# Minibinder design against a phage integrase N-terminal SAM-like domain-containing protein

The target was a phage integrase N-terminal SAM-like domain-containing protein from Bacillales.

Target sequence: MYGRKHGVFSIQLEEVNISTKKKSFEKSGTPIPQALEIVYQQMRIAGNRIRTIESYDYIINQFLKFNKLEFVEGITVESMYSYLDFINVSHQTKLIRLKSIKAVLCKFHNNG

Starting minibinder sequence: MTLEELLEKLKKLVPDMDEEFRSDGEQLIAQIEAVIEARKRGLGKKEEPEVADAARMLIFIHNGPEALEEAAANN

Predicted starting complex, target first:
């Protein structure tokens, strides 16, 4: 079964109804560094190893730097795919890297 | 690092990996074992660069950015 069900995952993002509205702000929103610090604290409490959290931080910052993202609300499915298309790694590595980025982004959503 | 060396390292790390990646680690172990077995049987299959690359990514996630300093000092 190929998983080419056309944006099933982005439907979950759209359920929040933030990404489909006109990007309603230009200068405000939740600053990503603040959100990341909360996420990393949650990861430590959940028992994630410090070294693994450092690896998540490395990966997510490459993603953010590529897209020049400042606010959590500016992160979109398109920004993730742009980044993955840009990096020169194997497809399987892209999927693992995507999983790392999604793990962090899901915690942004839950922190709501 | 050879595929055999990556396999041994993965096997040691997977039990301690975060839940999100344990199944990926187990899947990669199986994939690498299949590639190695195919080579032993003389099937002429090339090493799958993609499985080696993914294995290095999981090792990086587990061991942290400083575990890559050897690779970063690559020539």
């Amino acid at each position: 079964m190929y998983g080419r069900k056309h944006g099933v995952f982005s439907i979950q993002l759209e359920e929040v109804n933030i990404s489909t509205k006109k990007k309603s702000f230009e200068k405000s929103g939740t600053p990503i560094p603040q959100a990341l610090e909360i996420v990393y604290q949650q990861m430590r409490i959940a028992g994630n190893r410090i070294r693994t959290i450092e690896s998540y931080d490395y990966i997510i910052n490459q993603f953010l730097k590529f897209n020049k993202l400042e606010f959590v609300e500016g992160i979109t499915v398109e920004s993730m795919y742009s980044y993955l298309d840009f990096i020169n790694v194997s497809h399987q590595t892209k999927l693992i890297r995507l999983k790392s980025i999604k793990a962090v982004l899901c915690k942004f959503h839950n922190n709501g | 690092m050879t595929l055999e060396e990556l396999l041994e390292k993965l096997k040691k790390l997977v039990p301690d990996m975060d839940e999100e990646f344990r199944s990926d680690g187990e899947q990669l172990i199986a994939q690498i074992e299949a590639v190695i077995e195919a080579r032993k049987r003389g099937l002429g299959k090339k090493e799958e660069p993609e499985v080696a690359d993914a294995a290095r990514m999981l090792i990086f996630i587990h061991n942290g950015p400083e575990a890559l300093e050897e690779a970063a000092a690559n020539n």

All structures and effects on binding described here were predicted by computer, not measured.

## Trial 1: D53L

D53L, in binder helix 3, underperformed the starting sequence in silico. The change replaced a short acidic side chain with a hydrophobic one. Neither version docked in a reliable orientation, so no particular contact could account for the decline.

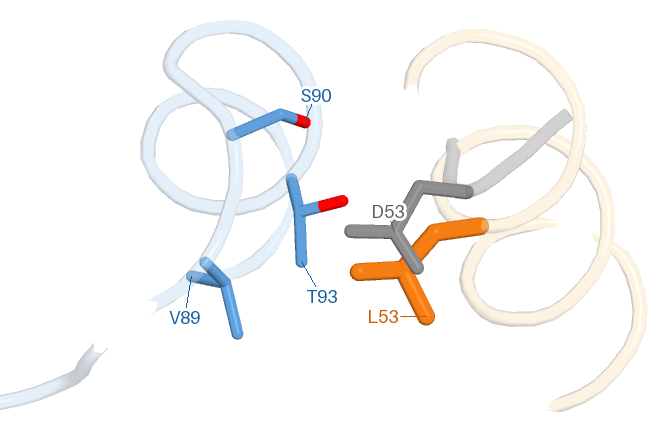
D53L near target V89, S90 and T93, with the old side chain in gray, the new one in orange and target residues in blue. Only one of the repeated predictions is pictured each time, with dashes for its possible hydrogen bonds; a bond that most other predictions lack is treated as absent in the text.

## Trial 2: E50Q

E50Q performed on a par with the parent sequence, which was still the starting design. Glutamine removed a negative charge from binder helix 3 while keeping a similar size. The binding mode remained unresolved, and the change was not adopted.

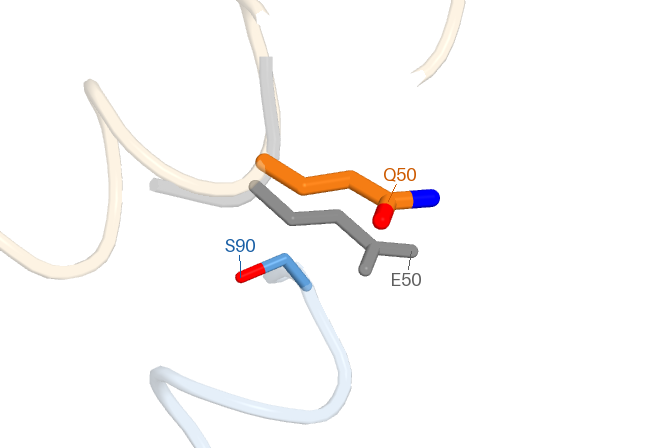
E50Q shown with target S90.

## Trial 3: E50Y

With E50Y, the binder underperformed in silico. An aromatic ring at this helix 3 position may have been harder to accommodate than the flexible glutamate or glutamine, but no dependable complex was available to support that inference.

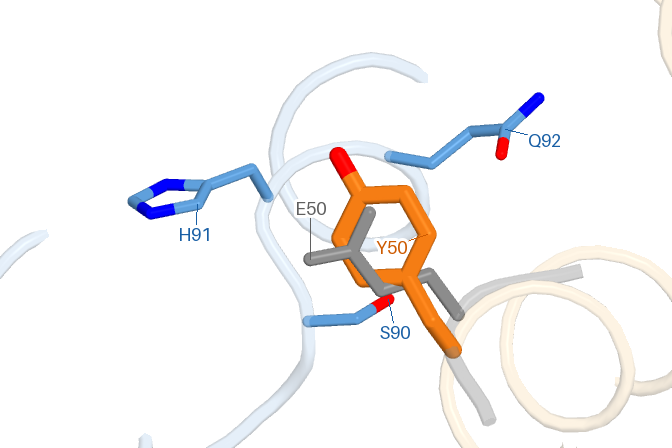
E50Y beside target S90, H91 and Q92.

## Trial 4: P65V

P65V underperformed the parent sequence. Proline often suits the first turn of a helix, whereas β-branched valine is a weak helix former, so binder helix 4 may have lost a favorable start. The placement on the target was uncertain for both sequences.

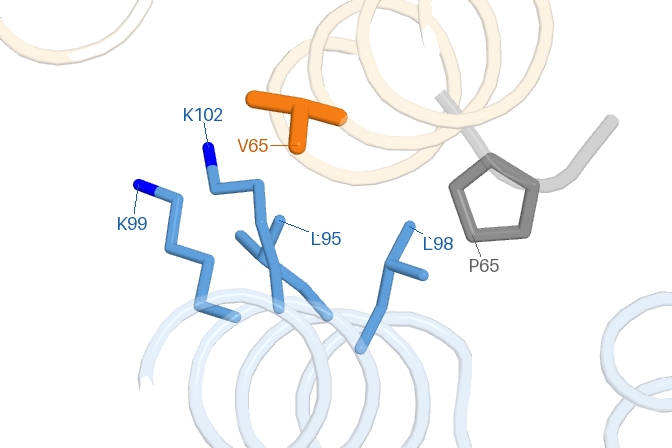
P65V with target L95, L98, K99 and K102, the old binder superimposed on the new pose.

## Trial 5: G64N

The G64N variant also underperformed in silico. It added a side chain to the short turn between binder helices 3 and 4, where the backbone freedom of glycine may have been useful. Docking stayed ambiguous, leaving the cause open.

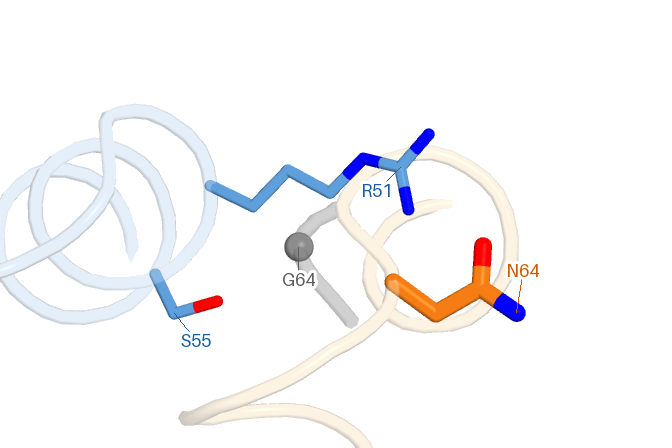
G64N near target R51 and S55.

## Trial 6: P65S

P65S underperformed the parent sequence, again without a well-defined complex. Since both a small polar residue and a hydrophobic one fell short in helix 4, the shared loss of the rigid proline ring was a plausible cause.

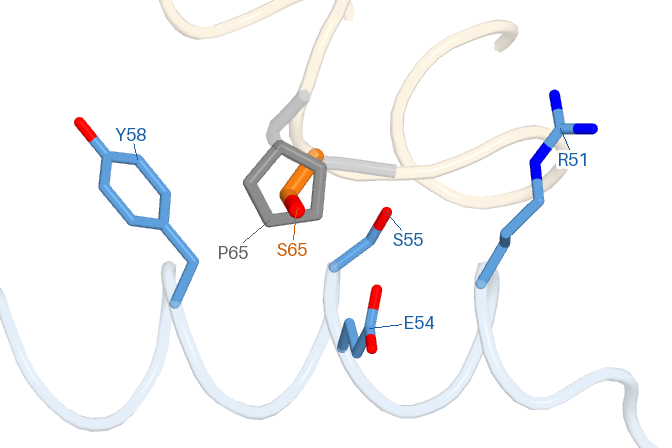
P65S with target R51, E54, S55 and Y58.

## Trial 7: E20N

E20N outperformed the parent sequence by a wide margin in silico and was carried forward. The binder now settled into a defined position on the target. N20, in the loop before binder helix 2, hydrogen-bonded to target Y56, and its backbone bonded to target K99.

The short, neutral amide, which can both donate and accept hydrogen bonds, may have suited the tyrosine better than the longer carboxylate. Because E20 had no reliable contacts for comparison, this explanation was tentative.

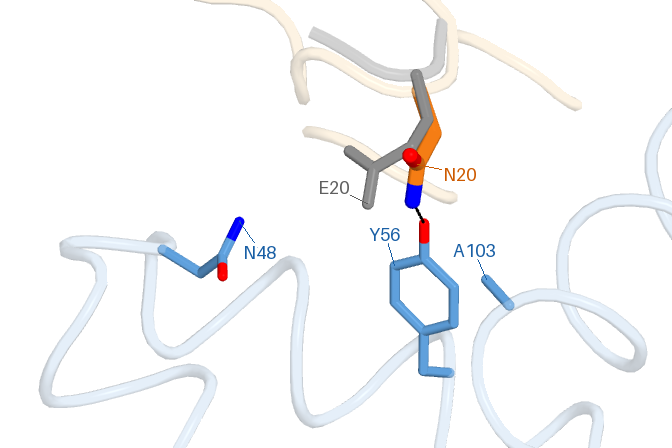
E20N among target N48, Y56 and A103.

## Trial 8: F21H

F21H outperformed the E20N parent and was retained. In the same binder loop, F21 had rested against target I96, K99 and S100. H21 kept the packing with I96 and S100, extended it to Y56, and hydrogen-bonded to S100 and the backbone of I96. The imidazole thus appeared to offer a flat packing surface together with polar atoms that phenylalanine lacked.

Nearby, binder D24 came to lie against target K99. Hydrogen bonds from binder D18 to target N48 and from the binder N20 backbone to target K99 were lost.

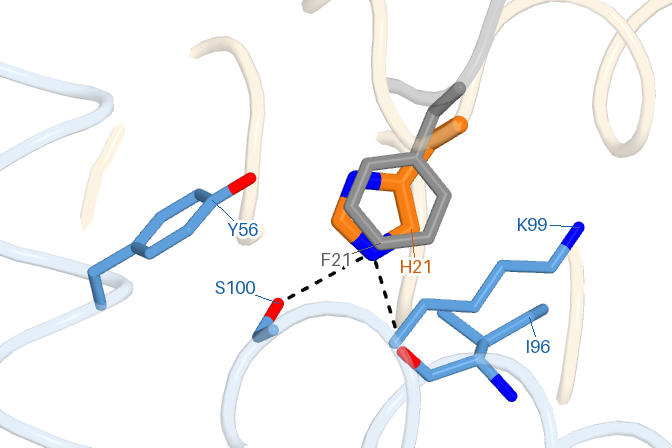
F21H with target Y56, I96, K99 and S100.

## Trial 9: H62P

H62P underperformed the parent sequence, now E20N+F21H. Near the end of binder helix 3, H62 had packed against target R49 and made backbone hydrogen bonds to R49 and T52. Proline preserved the R49 contacts but not the T52 bond, and the backbone of binder I61 also lost its bond to T52.

Proline probably distorted this helix end. New links to target R51, a backbone hydrogen bond from binder N63 and a salt bridge from binder E66, did not compensate.

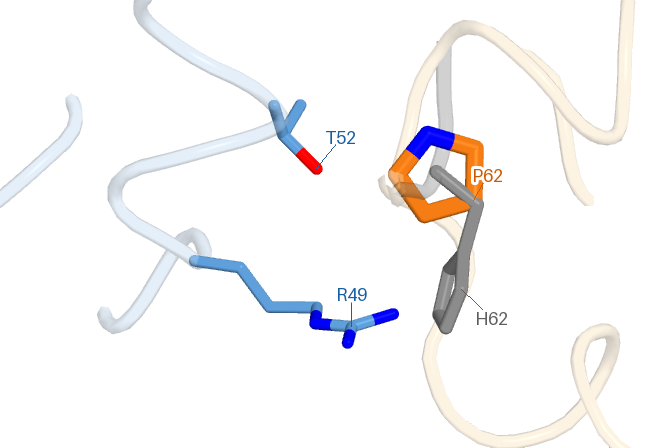
H62P next to target R49 and T52.

## Trial 10: Q31L

Q31L underperformed heavily in silico. Q31, in binder helix 2, had hydrogen-bonded to target Q92, whereas leucine only grazed that residue. The change apparently gave up a polar pairing without providing useful hydrophobic packing, despite a new backbone hydrogen bond from binder E50 to target S90.

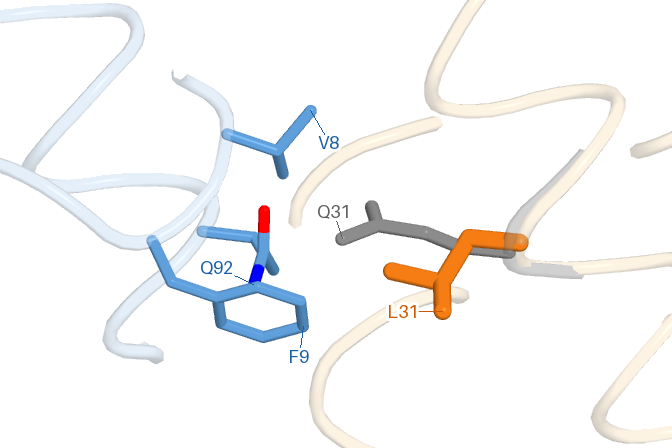
Q31L with target V8, F9 and Q92, the old binder superimposed on the new pose.

## Trial 11: D18E

D18E was level with the parent sequence and was not kept. Both acidic residues, in the binder loop, lay against target T52 and Y56 and hydrogen-bonded to Y56, suggesting room for the extra methylene.

Binder N20 gained a hydrogen bond to the backbone of target K99, binder H21 packed against K99, and the binder D53 backbone bonded to target T93. These additions brought no net predicted benefit.

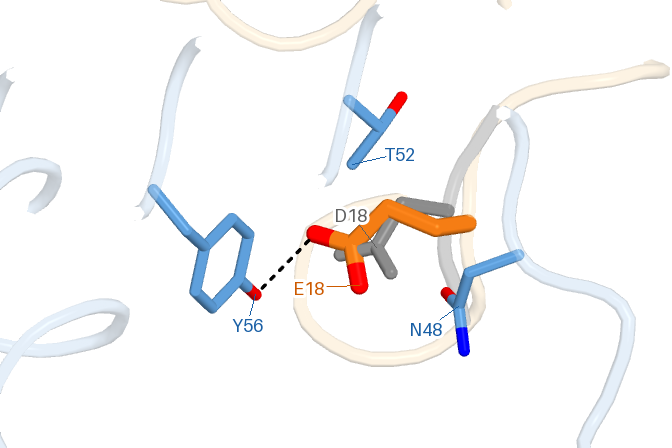
D18E with target N48, T52 and Y56, the old binder overlaid on the new pose.

## Trial 12: H21N

H21N markedly underperformed the parent sequence. Asparagine formed a hydrogen bond to target Y56 but lost all the packing and hydrogen bonds that histidine had made at target I96 and S100, along with the packing against Y56. Binder D18 and N20 both let go of Y56, and D18 shifted toward target N48 and the R49 backbone.

Taken with the phenylalanine result, this suggested that a ring held the loop in place and that polarity helped only when the ring was present.

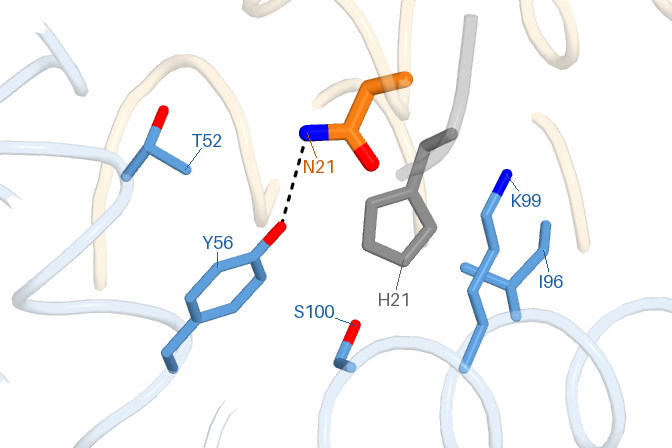
H21N with target T52, Y56, I96, K99 and S100.

## Trial 13: H62N

The binder underperformed sharply in silico with H62N. Histidine had lain against target R49, with its backbone bonded to R49 and T52, but the asparagine variant no longer docked reliably. As proline had also fallen short, the imidazole may have helped seat the end of helix 3 against the arginine.

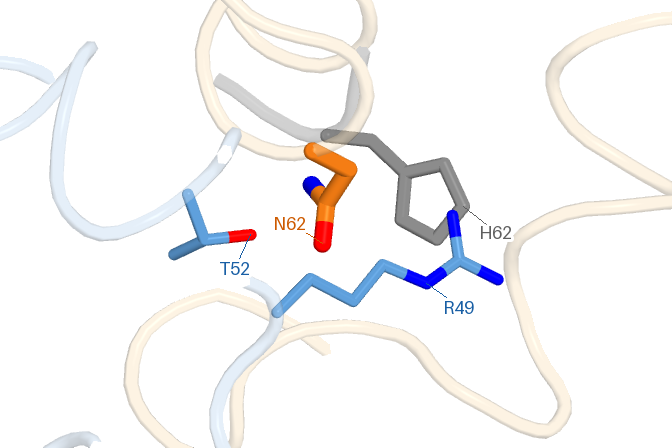
H62N near target R49 and T52.

## Trial 14: D53A

D53A matched the parent sequence in silico and was not adopted. Alanine removed the hydrogen bond from this helix 3 position to target T93, leaving only marginal contact. The backbone bond from binder A54 to T93 also disappeared, while binder I61 gained packing against target Y56. The aspartate's bond therefore seemed dispensable, or was offset by the new packing.

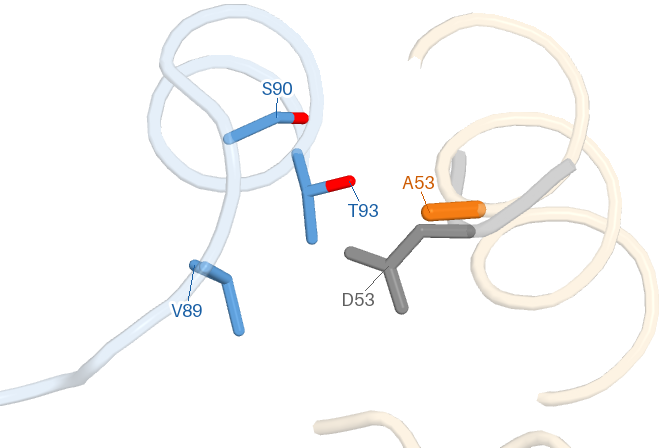
D53A with target V89, S90 and T93.

## Trial 15: D53S

D53S neither outperformed nor underperformed the parent sequence, which stayed unchanged. The serine hydroxyl preserved the hydrogen bond to target T93, although binder M57 lost its packing against target I59. A negative charge on a short side chain appeared to add little here.

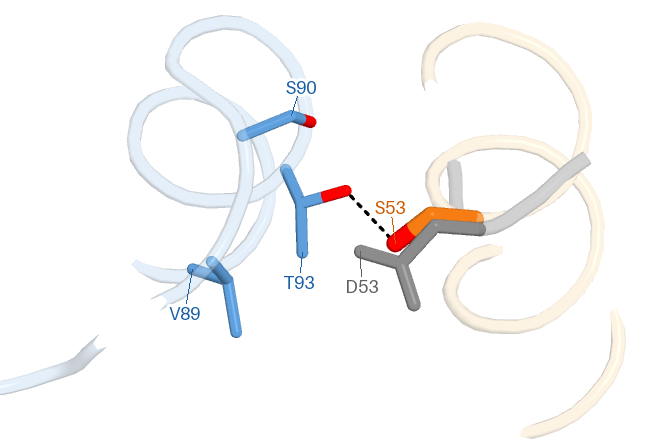
D53S beside target V89, S90 and T93.

## Trial 16: N63L

N63L underperformed in silico. At the end of binder helix 3, N63 had only brushed target R49 and R51, and leucine brushed R51 alone. The larger differences lay elsewhere: binder L68 gained packing against target S55, Y58 and I59, while binder H21, M57 and F60 lost theirs against target I96, I59 and S55, respectively. The change may have repositioned helix 4 at the expense of more useful contacts.

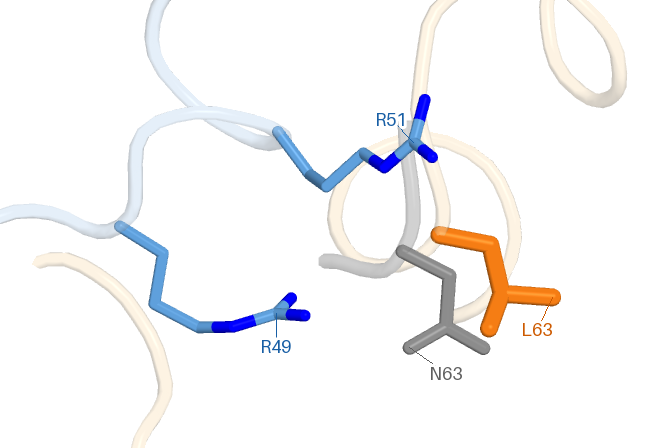
N63L near target R49 and R51.

## Trial 17: R39V

R39V underperformed the parent sequence by a large margin. R39, in binder helix 2, had made no persistent contact with the target, yet the variant lost its defined binding mode. Interface contacts did not explain this. Valine, being less favorable in helices than arginine, may have disturbed the binder's own fold.

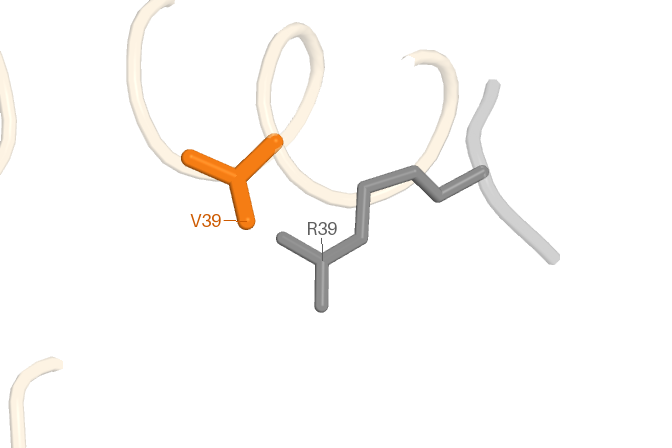
R39V, with the variant superimposed on the earlier design's pose and no target residue close enough to be drawn.

## Trial 18: D53E

D53E outperformed the parent sequence in silico and was carried forward. D53 had hydrogen-bonded only to target T93. Glutamate kept that bond, added hydrogen bonds to the side chain and backbone of target S90, and packed against target V89. Binder H21 also gained contact with target K99, while the binder A54 backbone lost its bond to T93.

Since alanine and serine had been neutral, and leucine unfavorable in the starting sequence, the gain probably required both length and a polar tip to reach from helix 3 into the target's V89–S90 loop.

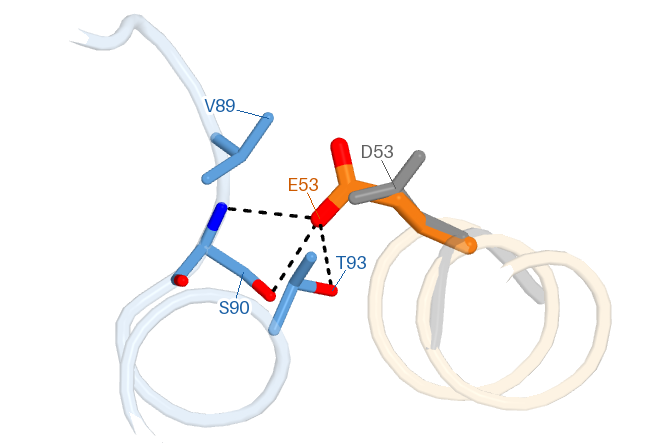
D53E with target V89, S90 and T93.

## Final design

The best design, E20N+F21H+D53E, far outperformed the starting sequence in silico and had a confidently predicted interface.

Final sequence: MTLEELLEKLKKLVPDMDENHRSDGEQLIAQIEAVIEARKRGLGKKEEPEVAEAARMLIFIHNGPEALEEAAANN

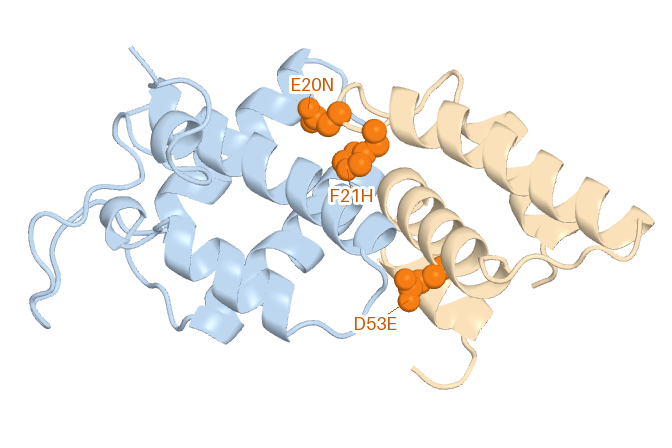
The final complex, with the target in pale blue, the binder in pale orange and the side chains that differ from the start as orange spheres.

## What the predictions favored

The predictions favored a binder that combined a hydrophobic helix face with well-placed hydrogen bonds. In binder helix 3, M57 packed against target I59, T93, I96 and R97, L58 against I96, F60 against S55, Y58 and I59, and I61 against Y56 and I59. These binder residues were not varied, so their importance was inferred from the model alone.

In the binder loop, the preferred residues were a short amide at position 20, bonded to target Y56, and a polar ring at 21, nestled among target Y56, I96, K99 and S100. Either acidic residue served at 18, and nearby binder D24 formed a salt bridge with target K99. Elsewhere on the binder, the predictions favored glutamine at 31 for target Q92, a long glutamate at 53 for target V89, S90 and T93, and histidine at 62 for target R49.

They disfavored leucine in place of the polar binder residues at 31 and 63, asparagine at 21, proline or asparagine at 62, and valine at 39, even though that position lay outside the interface. Weaker evidence, obtained before the binder docked reliably, argued against tyrosine at 50 and leucine at 53, and for keeping binder G64 and P65 at the turn into helix 4.